Scientist: The binder covers a patch of bacterial dihydrofolate reductase made of glycine- and proline-containing loops, an acidic stretch, and helices bearing aromatic and aliphatic side chains.

The target is MRKIIITTFMTMDGVLQAPGGPTEDPTHGFKWGGWSAPYGDEVIMETLGKIMAEPFDLLLGRFTYDIFSAYWPYVKDNPIAEKFSNIEKFVVSGKPIELTWAKSTLITGDVVAGLKELKKQDGPNLLVHGSSKLVQTLLANGLADQLHIWTYPITLGKGKRLFGEGTQPAAWKLTEIKHSTTGVILASYEPSGEVKIGDLTNPEQEPSAAEIARRERIAKEV

The starting minibinder is MLTREEIKEADKKYLKILNENFKKDGLTRERRYKFVRYMGAFLASFDGFTPEEMQEVIDEVFEEE

This is the structural model for those sequences.
Amino acid sequence: MRKIIITTFMTMDGVLQAPGGPTEDPTHGFKWGGWSAPYGDEVIMETLGKIMAEPFDLLLGRFTYDIFSAYWPYVKDNPIAEKFSNIEKFVVSGKPIELTWAKSTLITGDVVAGLKELKKQDGPNLLVHGSSKLVQTLLANGLADQLHIWTYPITLGKGKRLFGEGTQPAAWKLTEIKHSTTGVILASYEPSGEVKIGDLTNPEQEPSAAEIARRERIAKEV
Amino acid sequence: MLTREEIKEADKKYLKILNENFKKDGLTRERRYKFVRYMGAFLASFDGFTPEEMQEVIDEVFEEE
Repeated sequence: MRKIIITTFMTMDGVLQAPGGPTEDPTHGFKWGGWSAPYGDEVIMETLGKIMAEPFDLLLGRFTYDIFSAYWPYVKDNPIAEKFSNIEKFVVSGKPIELTWAKSTLITGDVVAGLKELKKQDGPNLLVHGSSKLVQTLLANGLADQLHIWTYPITLGKGKRLFGEGTQPAAWKLTEIKHSTTGVILASYEPSGEVKIGDLTNPEQEPSAAEIARRERIAKEV
Repeated sequence: MLTREEIKEADKKYLKILNENFKKDGLTRERRYKFVRYMGAFLASFDGFTPEEMQEVIDEVFEEE
């Protein structure tokens, strides 16, 4: 059994597009690439180091795969490149494609079924890096086992979002939280079932006539 | 569209900011260099620089600190 672990950087308004650099993802006219870089500090780098030290295979969308496969195989004398050369890369693509990076496996066709099957196999956990479309697919299908959300203290107003309109309702259990000295909140979550709702009013008290009138006014506002 | 030189200057600016944050955190020069090289490798992968080109940027950041 393998867990799928998502680590994502987002702004306070939920934008996850191109945190790492100006050329990472300029699609849809996005002009803020690299917005995460000014906030790096010791807390963030130590946390990244701990993540990279764990055994994992990569689960990538095609966009991130194209970037990584054009760079990492050609890096020498680098422990990140050495690790990436030695692990499996599982690549999600809607179309059949040839993969040139060693130890790469294509997941195509019925992607959700392929991801469910991959999770049943023995092996290290699957780390998702970047790939906004892949993250959306995982969240929409309840396939994420851990969600590490790093919230940066900015708003951008536009860009690809982690949680958009139509996001499936779900509850999450907070398992860890800390903050950087630069104002980044690093929070970790696991799935916790359905969203539950309640009623904060006293059920043993009858509502006032004013409250009844208020409810009737609101019920007519559509 | 940014030119290659403009992208290089943007990456250098970000690595300078990162190094300044590490200085505020009290990290030794050796630890700051290690972390800047780590982040620089990811920037180079995203921005299409060779490892050698990015190492030049990193060296400039530390020469200019």

What kind of evidence do we have?

Colleague: All structures and effects on binding are model predictions, with nothing measured.

Scientist: Take the binder's Phe35 to Ile, Leu43 to Lys and Asp47 to Glu. Phe35 rests on target Met45, Leu43 grazes Gly20, and Asp47 touches Pro22 and hydrogen-bonds to Thr23.

Colleague: The variant ranks worse, so the start remains the parent sequence. The model cannot place it reliably, and no single mutation can be blamed.

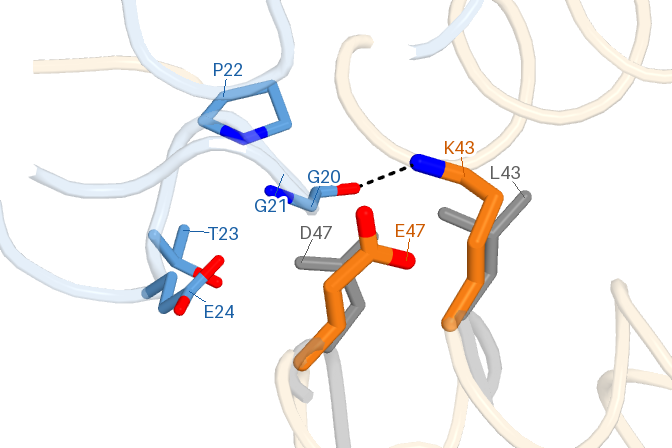
Asp47 to Glu and Leu43 to Lys beside target Gly20 through Glu24, with old side chains gray, new ones orange and target residues blue. In every panel, a dashed line is a polar contact in that particular model; the text goes by what most predictions agree on, which may be fewer bonds.

Scientist: What about Ser45 to Ala with Phe46 to Tyr? Ser45 meets target Tyr71, while Phe46 lies against Glu24, Ile67 and Phe68, its backbone hydrogen-bonded to Thr23.

Colleague: The predicted effect is positive, and both carry forward. The packing persists, though that hydrogen bond drops out here, and binder Phe42 gains target Phe68 and Phe84. The pair may seat the second helix more snugly among the aromatics.

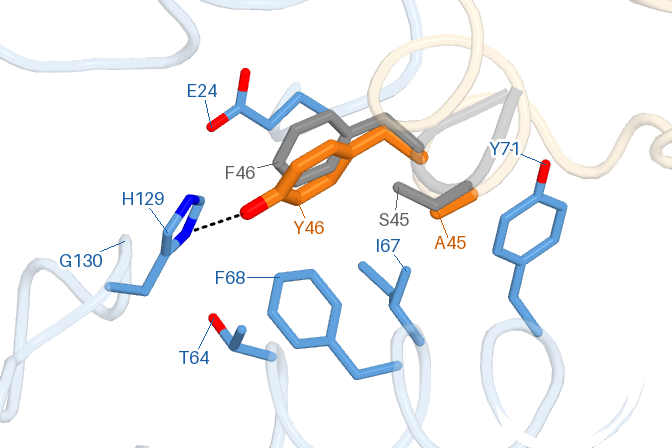
Phe46 to Tyr and Ser45 to Ala near target Glu24, Ile67, Phe68 and Tyr71.

Scientist: Asn21 hydrogen-bonds to the target backbone at Pro38 and Gly40, and Ala44 touches target Tyr71. Suppose we make Asn21 to Ser and Ala44 to Thr.

Colleague: That is inferior by the score. Ser21 keeps the bonds, but Thr44 hardly reaches Tyr71. Binder Tyr14 gains target Gly20 and Gly34 while Leu18 loses Gly40, suggesting that the first helix shifts.

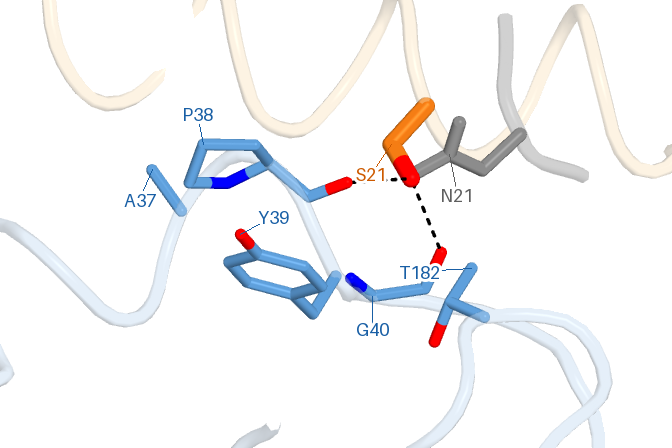
Asn21 to Ser beside target Pro38 and Gly40.

Scientist: And Leu27 to Tyr with Ala41 to Ser? The old residues contact target Glu42 and Trp72, respectively.

Colleague: The calculation strongly disfavors them, and no dependable pose emerges. A bulky ring may fit poorly in the binder's loop, but this pair cannot establish that.

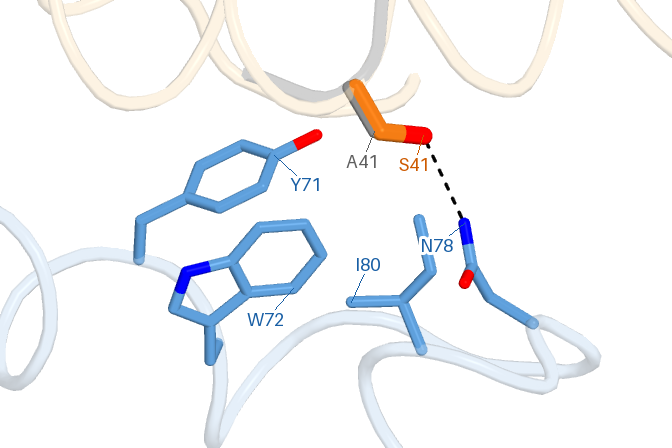
Ala41 to Ser near target Trp72 and Asn78.

Scientist: Next is Ala45 to Arg with Tyr46 to Leu. Ala45 sits against target Tyr71, and Tyr46 against Glu24, Ile67 and Phe68.

Colleague: It ranks far worse, with its placement uncertain. Arginine may crowd a site suited to a small residue, while leucine gives up the broad aromatic face.

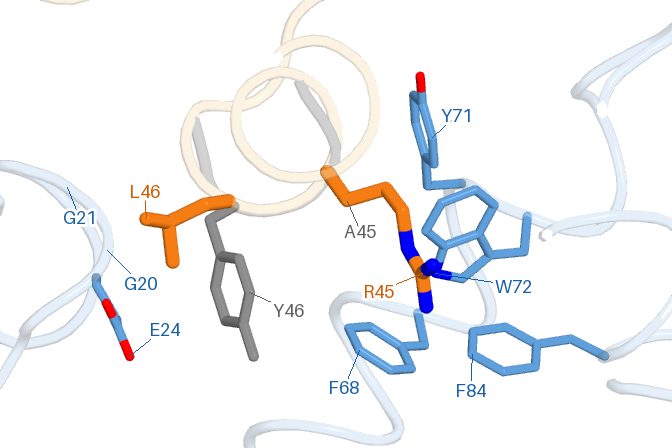
Tyr46 to Leu and Ala45 to Arg, overlaid on the parent's pose near target Glu24, Phe68 and Tyr71.

Scientist: How about Asp25 to Ala with Tyr46 to Glu? Asp25 hydrogen-bonds to target Thr181 and the Glu42 backbone, close to the negative charges of Asp41 and Glu42. Tyr46 has the packing just described.

Colleague: The predicted effect is strongly negative, without a trustworthy pose. Glu46 plausibly hurts by bringing a carboxylate next to target Glu24 and hydrophobic side chains.

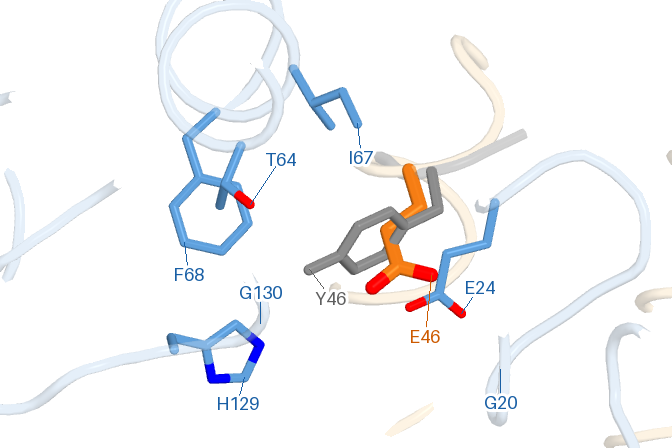
Tyr46 to Glu near target Glu24, Ile67 and Phe68.

Scientist: In the first helix, Tyr14 touches target Ala37, and Phe22 touches Asp41 and Met45. What of Tyr14 to Phe with Phe22 to Met?

Colleague: They are predicted to be highly deleterious, and the model finds no convincing arrangement. The earlier contacts don't explain so large a drop from such conservative mutations.

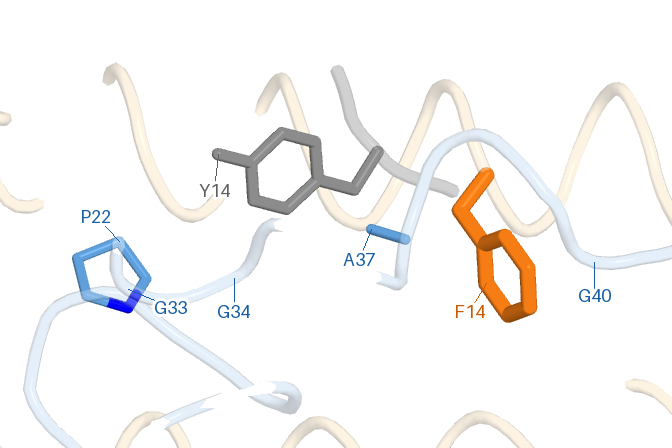
Tyr14 to Phe near target Gly34 and Ala37.

Scientist: Now Phe35 to Asp with Ala41 to Ser, where the old residues lean on target Met45 and Trp72, respectively.

Colleague: This ranks better and becomes the parent sequence. Both contacts survive, and Ser41 adds a hydrogen bond to target Asn78, perhaps offsetting a lost salt bridge between binder Arg31 and target Glu46. Serine's acceptability here also points toward Tyr27 as the earlier problem.

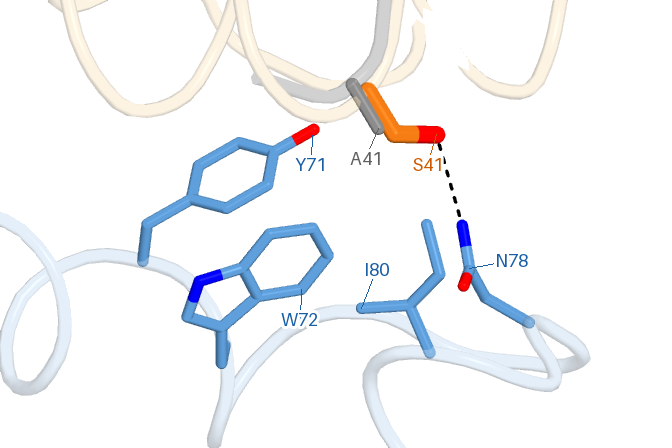
Ala41 to Ser with target Tyr71, Trp72, Asn78 and Ile80.

Scientist: Consider Lys8 to Ile, Tyr14 to Ile and Met39 to Glu. Lys8 has no lasting contact, Tyr14 meets target Ala37, and Met39 meets Met45.

Colleague: That variant is far inferior by the score. Ile8 stays clear and Ile14 keeps Ala37, but Glu39 only brushes Met45 and Leu48. Binder Leu2 also loses target Pro22, and Tyr46 loses His129. A charge probably suits the greasy patch less than methionine does.

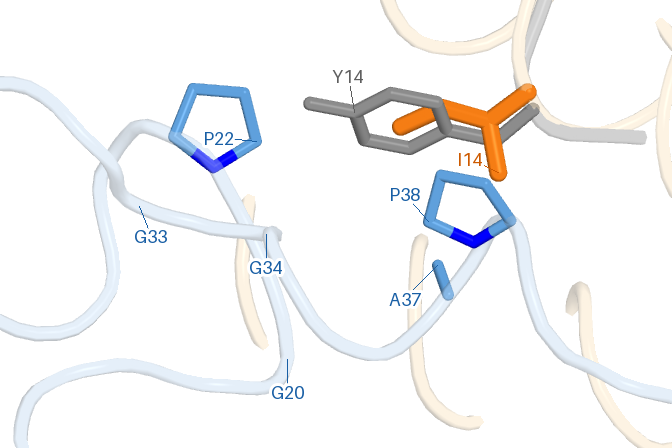
Tyr14 to Ile near target Ala37 and Pro38.

Scientist: What about Phe42 to Gln, Ala44 to Tyr and Asp47 to Ser? Phe42 nestles among target Phe68, Trp72, Ile80, Phe84 and His129. Ala44 touches Tyr71, and Asp47 hydrogen-bonds to Thr23.

Colleague: It ranks much worse and cannot be positioned with confidence. Putting a polar amide in that hydrophobic pocket is a likely cause, though the other mutations may contribute.

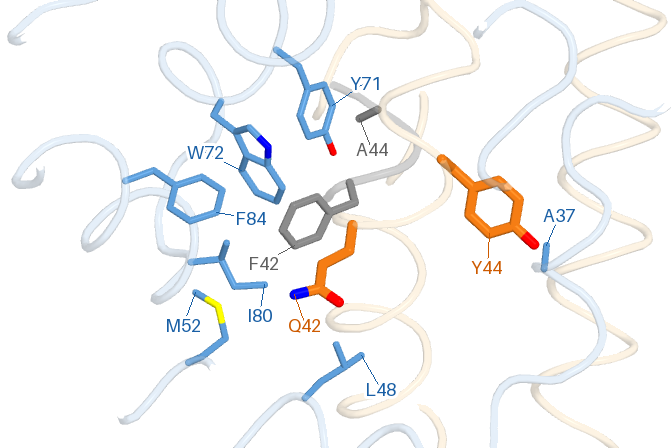
Phe42 to Gln and Ala44 to Tyr near target Tyr71, Trp72, Ile80 and Phe84.

Scientist: Then Met1 to Glu, Asp25 to Ala and Phe49 to Leu. Met1 has no stable partner, Phe49 skims target Tyr71, and Asp25 still makes its hydrogen bonds beside the target's acids.

Colleague: The calculation favors this, and all three are kept. Glu1 and Leu49 remain peripheral. Ala25 gives up the bonds but still touches target Glu42, which binder Phe22 now reaches too. Relieving charge repulsion is the likely gain, which would implicate Glu46 in the earlier Ala25 variant.

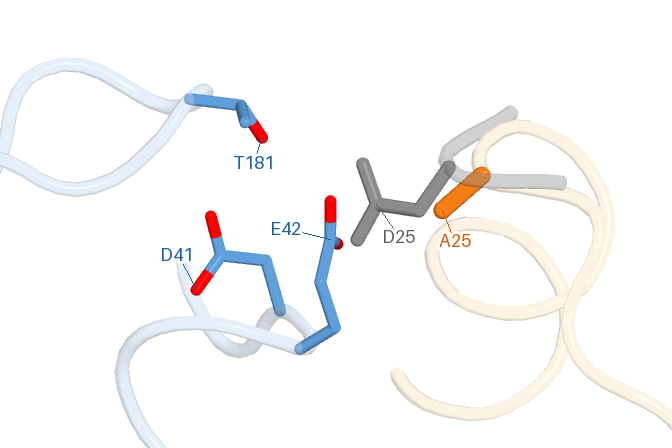
Asp25 to Ala beside target Asp41, Glu42 and Thr181.

Scientist: And Leu2 to Gly with Arg31 to Tyr? Leu2 rests on target Pro22, while Arg31 now lacks a consistent contact.

Colleague: The predicted effect is sharply negative, and the pose is unresolved. The contacts offer little explanation, although losing a positive charge near the acidic stretch could matter.

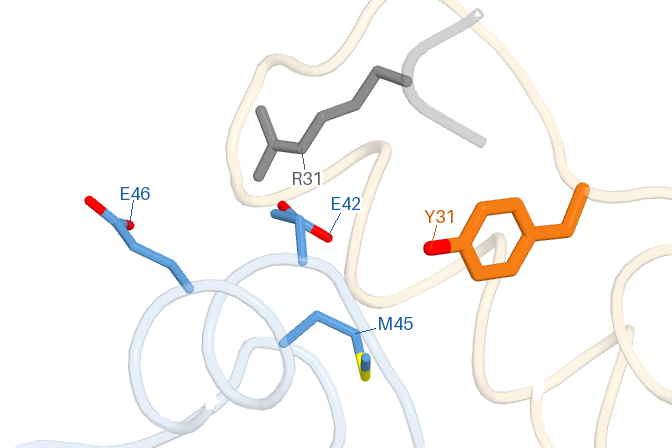
Arg31 to Tyr, overlaid on the parent's pose near target Glu42, Met45 and Glu46.

Scientist: Try Leu2 to Met with Phe22 to Leu. Leu2 has that Pro22 contact, and Phe22 covers target Asp41, Glu42 and Met45.

Colleague: The pair is predicted to be beneficial and joins the parent sequence. Met2 retains Pro22, Leu22 keeps only Glu42, and binder Leu18 picks up Met45. The smaller side chain may let the first helix settle closer.

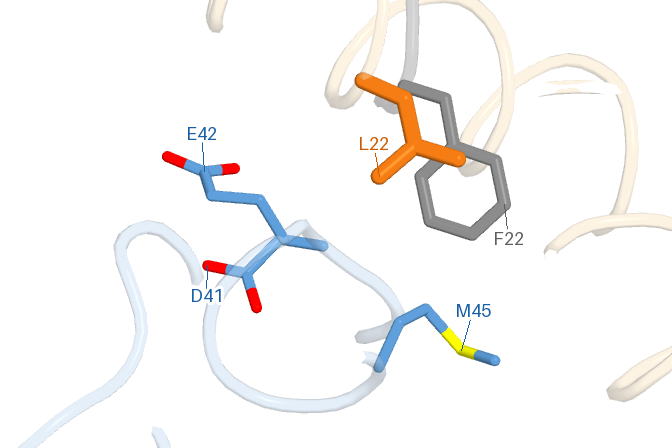
Phe22 to Leu near target Asp41, Glu42 and Met45.

Scientist: What happens with Arg37 to Tyr, Ala44 to Leu and Asp47 to Lys? Arg37 hydrogen-bonds to the backbone of target Asp77, Ala44 meets Tyr71, and Asp47 now just skirts Gly20 through Thr23.

Colleague: They rank far worse. Tyr37 touches target Asn78 and Lys47 touches Gly21, but Leu44 loses Tyr71. The bond to Asp77 disappears, as does one from binder Tyr46's backbone to Thr23, so the second helix may be less well anchored.

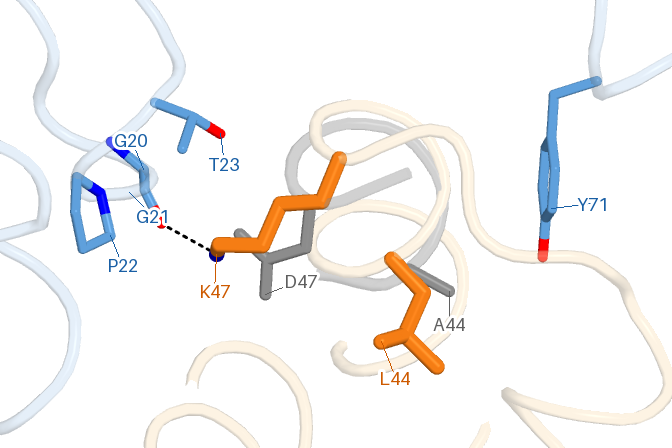
Asp47 to Lys and Ala44 to Leu near target Gly21, Thr23 and Tyr71.

Scientist: How do Met2 to Ser, Tyr38 to Phe and Leu49 to Ala fare? Met2 touches target Pro22, Tyr38 spans Met45, Leu48, Met52 and Ile80, and Leu49 grazes Tyr71.

Colleague: They are predicted to be roughly neutral, so the parent sequence stays. Phe38 preserves the packing, Ala49 still grazes Tyr71, and Ser2 lets go of Pro22. Both Tyr38's hydroxyl and the Pro22 contact seem dispensable.

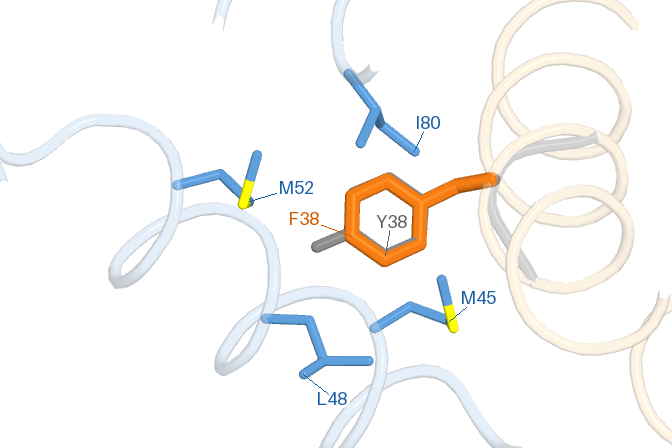
Tyr38 to Phe among target Met45, Leu48, Met52 and Ile80.

Scientist: Next come Asn21 to Ser, Arg37 to Glu and Ala44 to Ser. Asn21 touches target Asp41 and bonds to Gly40's backbone, Arg37 bonds to Asp77, and Ala44 meets Tyr71.

Colleague: The calculation heavily disfavors the combination. Ser21 hydrogen-bonds to Pro38 and Gly40, and Ser44 to Tyr71, but Glu37 makes no lasting contact, and binder Leu18 loses Gly40 and Asp41. Glutamate cannot donate arginine's hydrogen bond and may be repelled by Asp77.

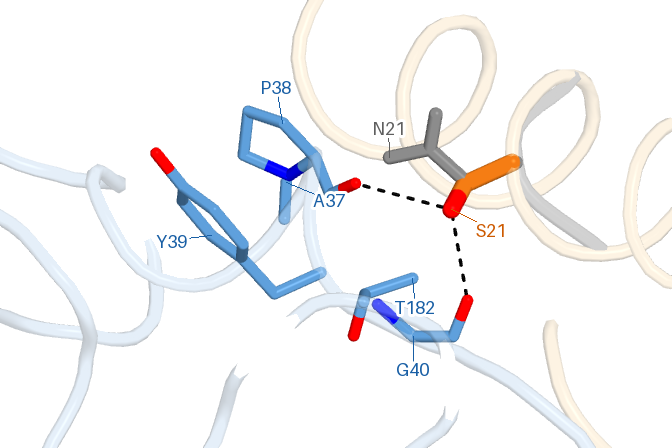
Asn21 to Ser near target Pro38 and Gly40, with the parent overlaid on the variant's pose.

Scientist: And Leu22 to His, Tyr38 to Ser and Tyr46 to Ala? Leu22 touches target Glu42, and Tyr38 covers the Met45 patch. Tyr46 contacts Gly20, Glu24, Ile67 and Phe68, and hydrogen-bonds to Thr23 and His129.

Colleague: By the score, that is greatly inferior. His22 disengages, Ser38 scarcely reaches Met45, and Ala46 lands by target Gly49. Binder Phe42 loses Phe68 and Phe84. Removing both rings probably lets the binder slide.

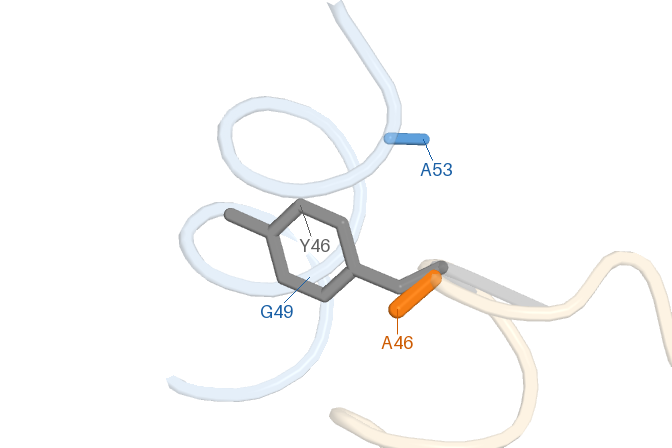
Tyr46 to Ala near target Gly49 and Ala53, with the parent overlaid on the variant's pose.

Scientist: What about Glu1 to Asn, Asp35 to Glu and Ala44 to Asp? Glu1 has no regular partner, Asp35 touches target Met45, and Ala44 touches Tyr71.

Colleague: It ranks worse. Asn1 stays free, Glu35 keeps Met45, and Asp44 hydrogen-bonds to Tyr71. However, binder Phe42 loses Phe68 and Phe84, and Tyr46 loses its packing on His129. The new bond apparently does not repay that loss.

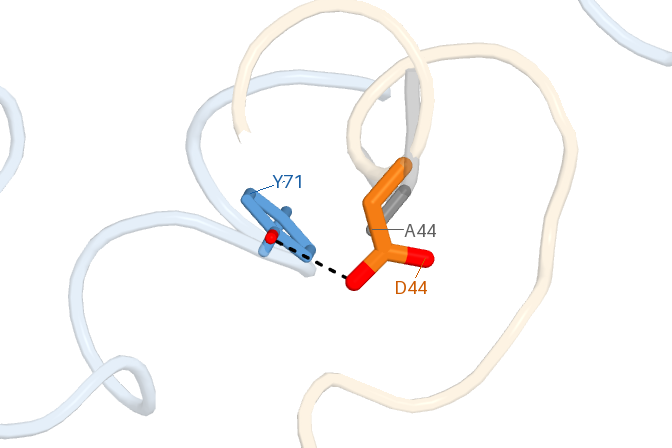
Ala44 to Asp beside target Tyr71.

Scientist: Which design is best overall?

Colleague: The parent sequence that gained Met2 and Leu22. It ranks far better than the start, has a confidently predicted interface, and also carries Glu1, Ala25, Asp35, Ser41, Ala45, Tyr46 and Leu49.

Its sequence is EMTREEIKEADKKYLKILNENLKKAGLTRERRYKDVRYMGSFLAAYDGLTPEEMQEVIDEVFEEE

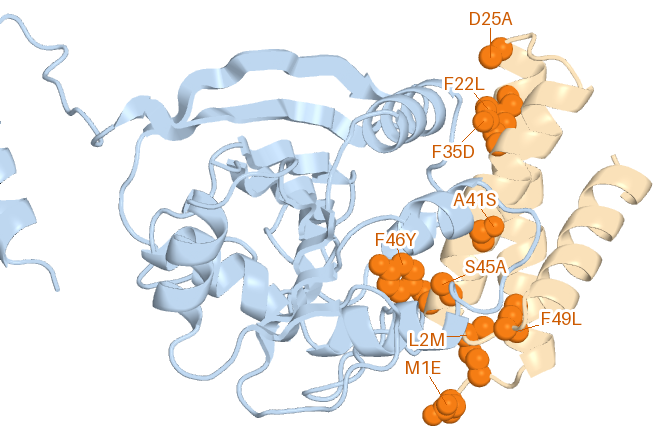
The final complex, with the target pale blue, the binder pale orange and side chains that differ from the start as orange spheres.

Scientist: So what does this target want from a binder?

Colleague: The predictions favor aromatic rings along the second helix: Tyr or Phe at 38 over target Met45 and Met52, Phe42 in the pocket by Trp72 and Phe84, and Tyr46 beside Phe68 and His129. They favor alanines at binder 44 and 45 against Tyr71, hydrophobic Met39 on Met45, and hydrogen bonds from Arg37 and Ser41 to target Asp77 and Asn78. On the first helix, they favor Tyr14, Leu18 and Asn21 along the target's Ala37 to Asp41 stretch, with Leu22 and uncharged Ala25 facing Glu42.

Since mutations came in groups, individual preferences are inferences. The calculations argue against acids at binder 25, 37, 39 or 46, larger residues at 44 or 45, and trading aromatic packing for an extra hydrogen bond.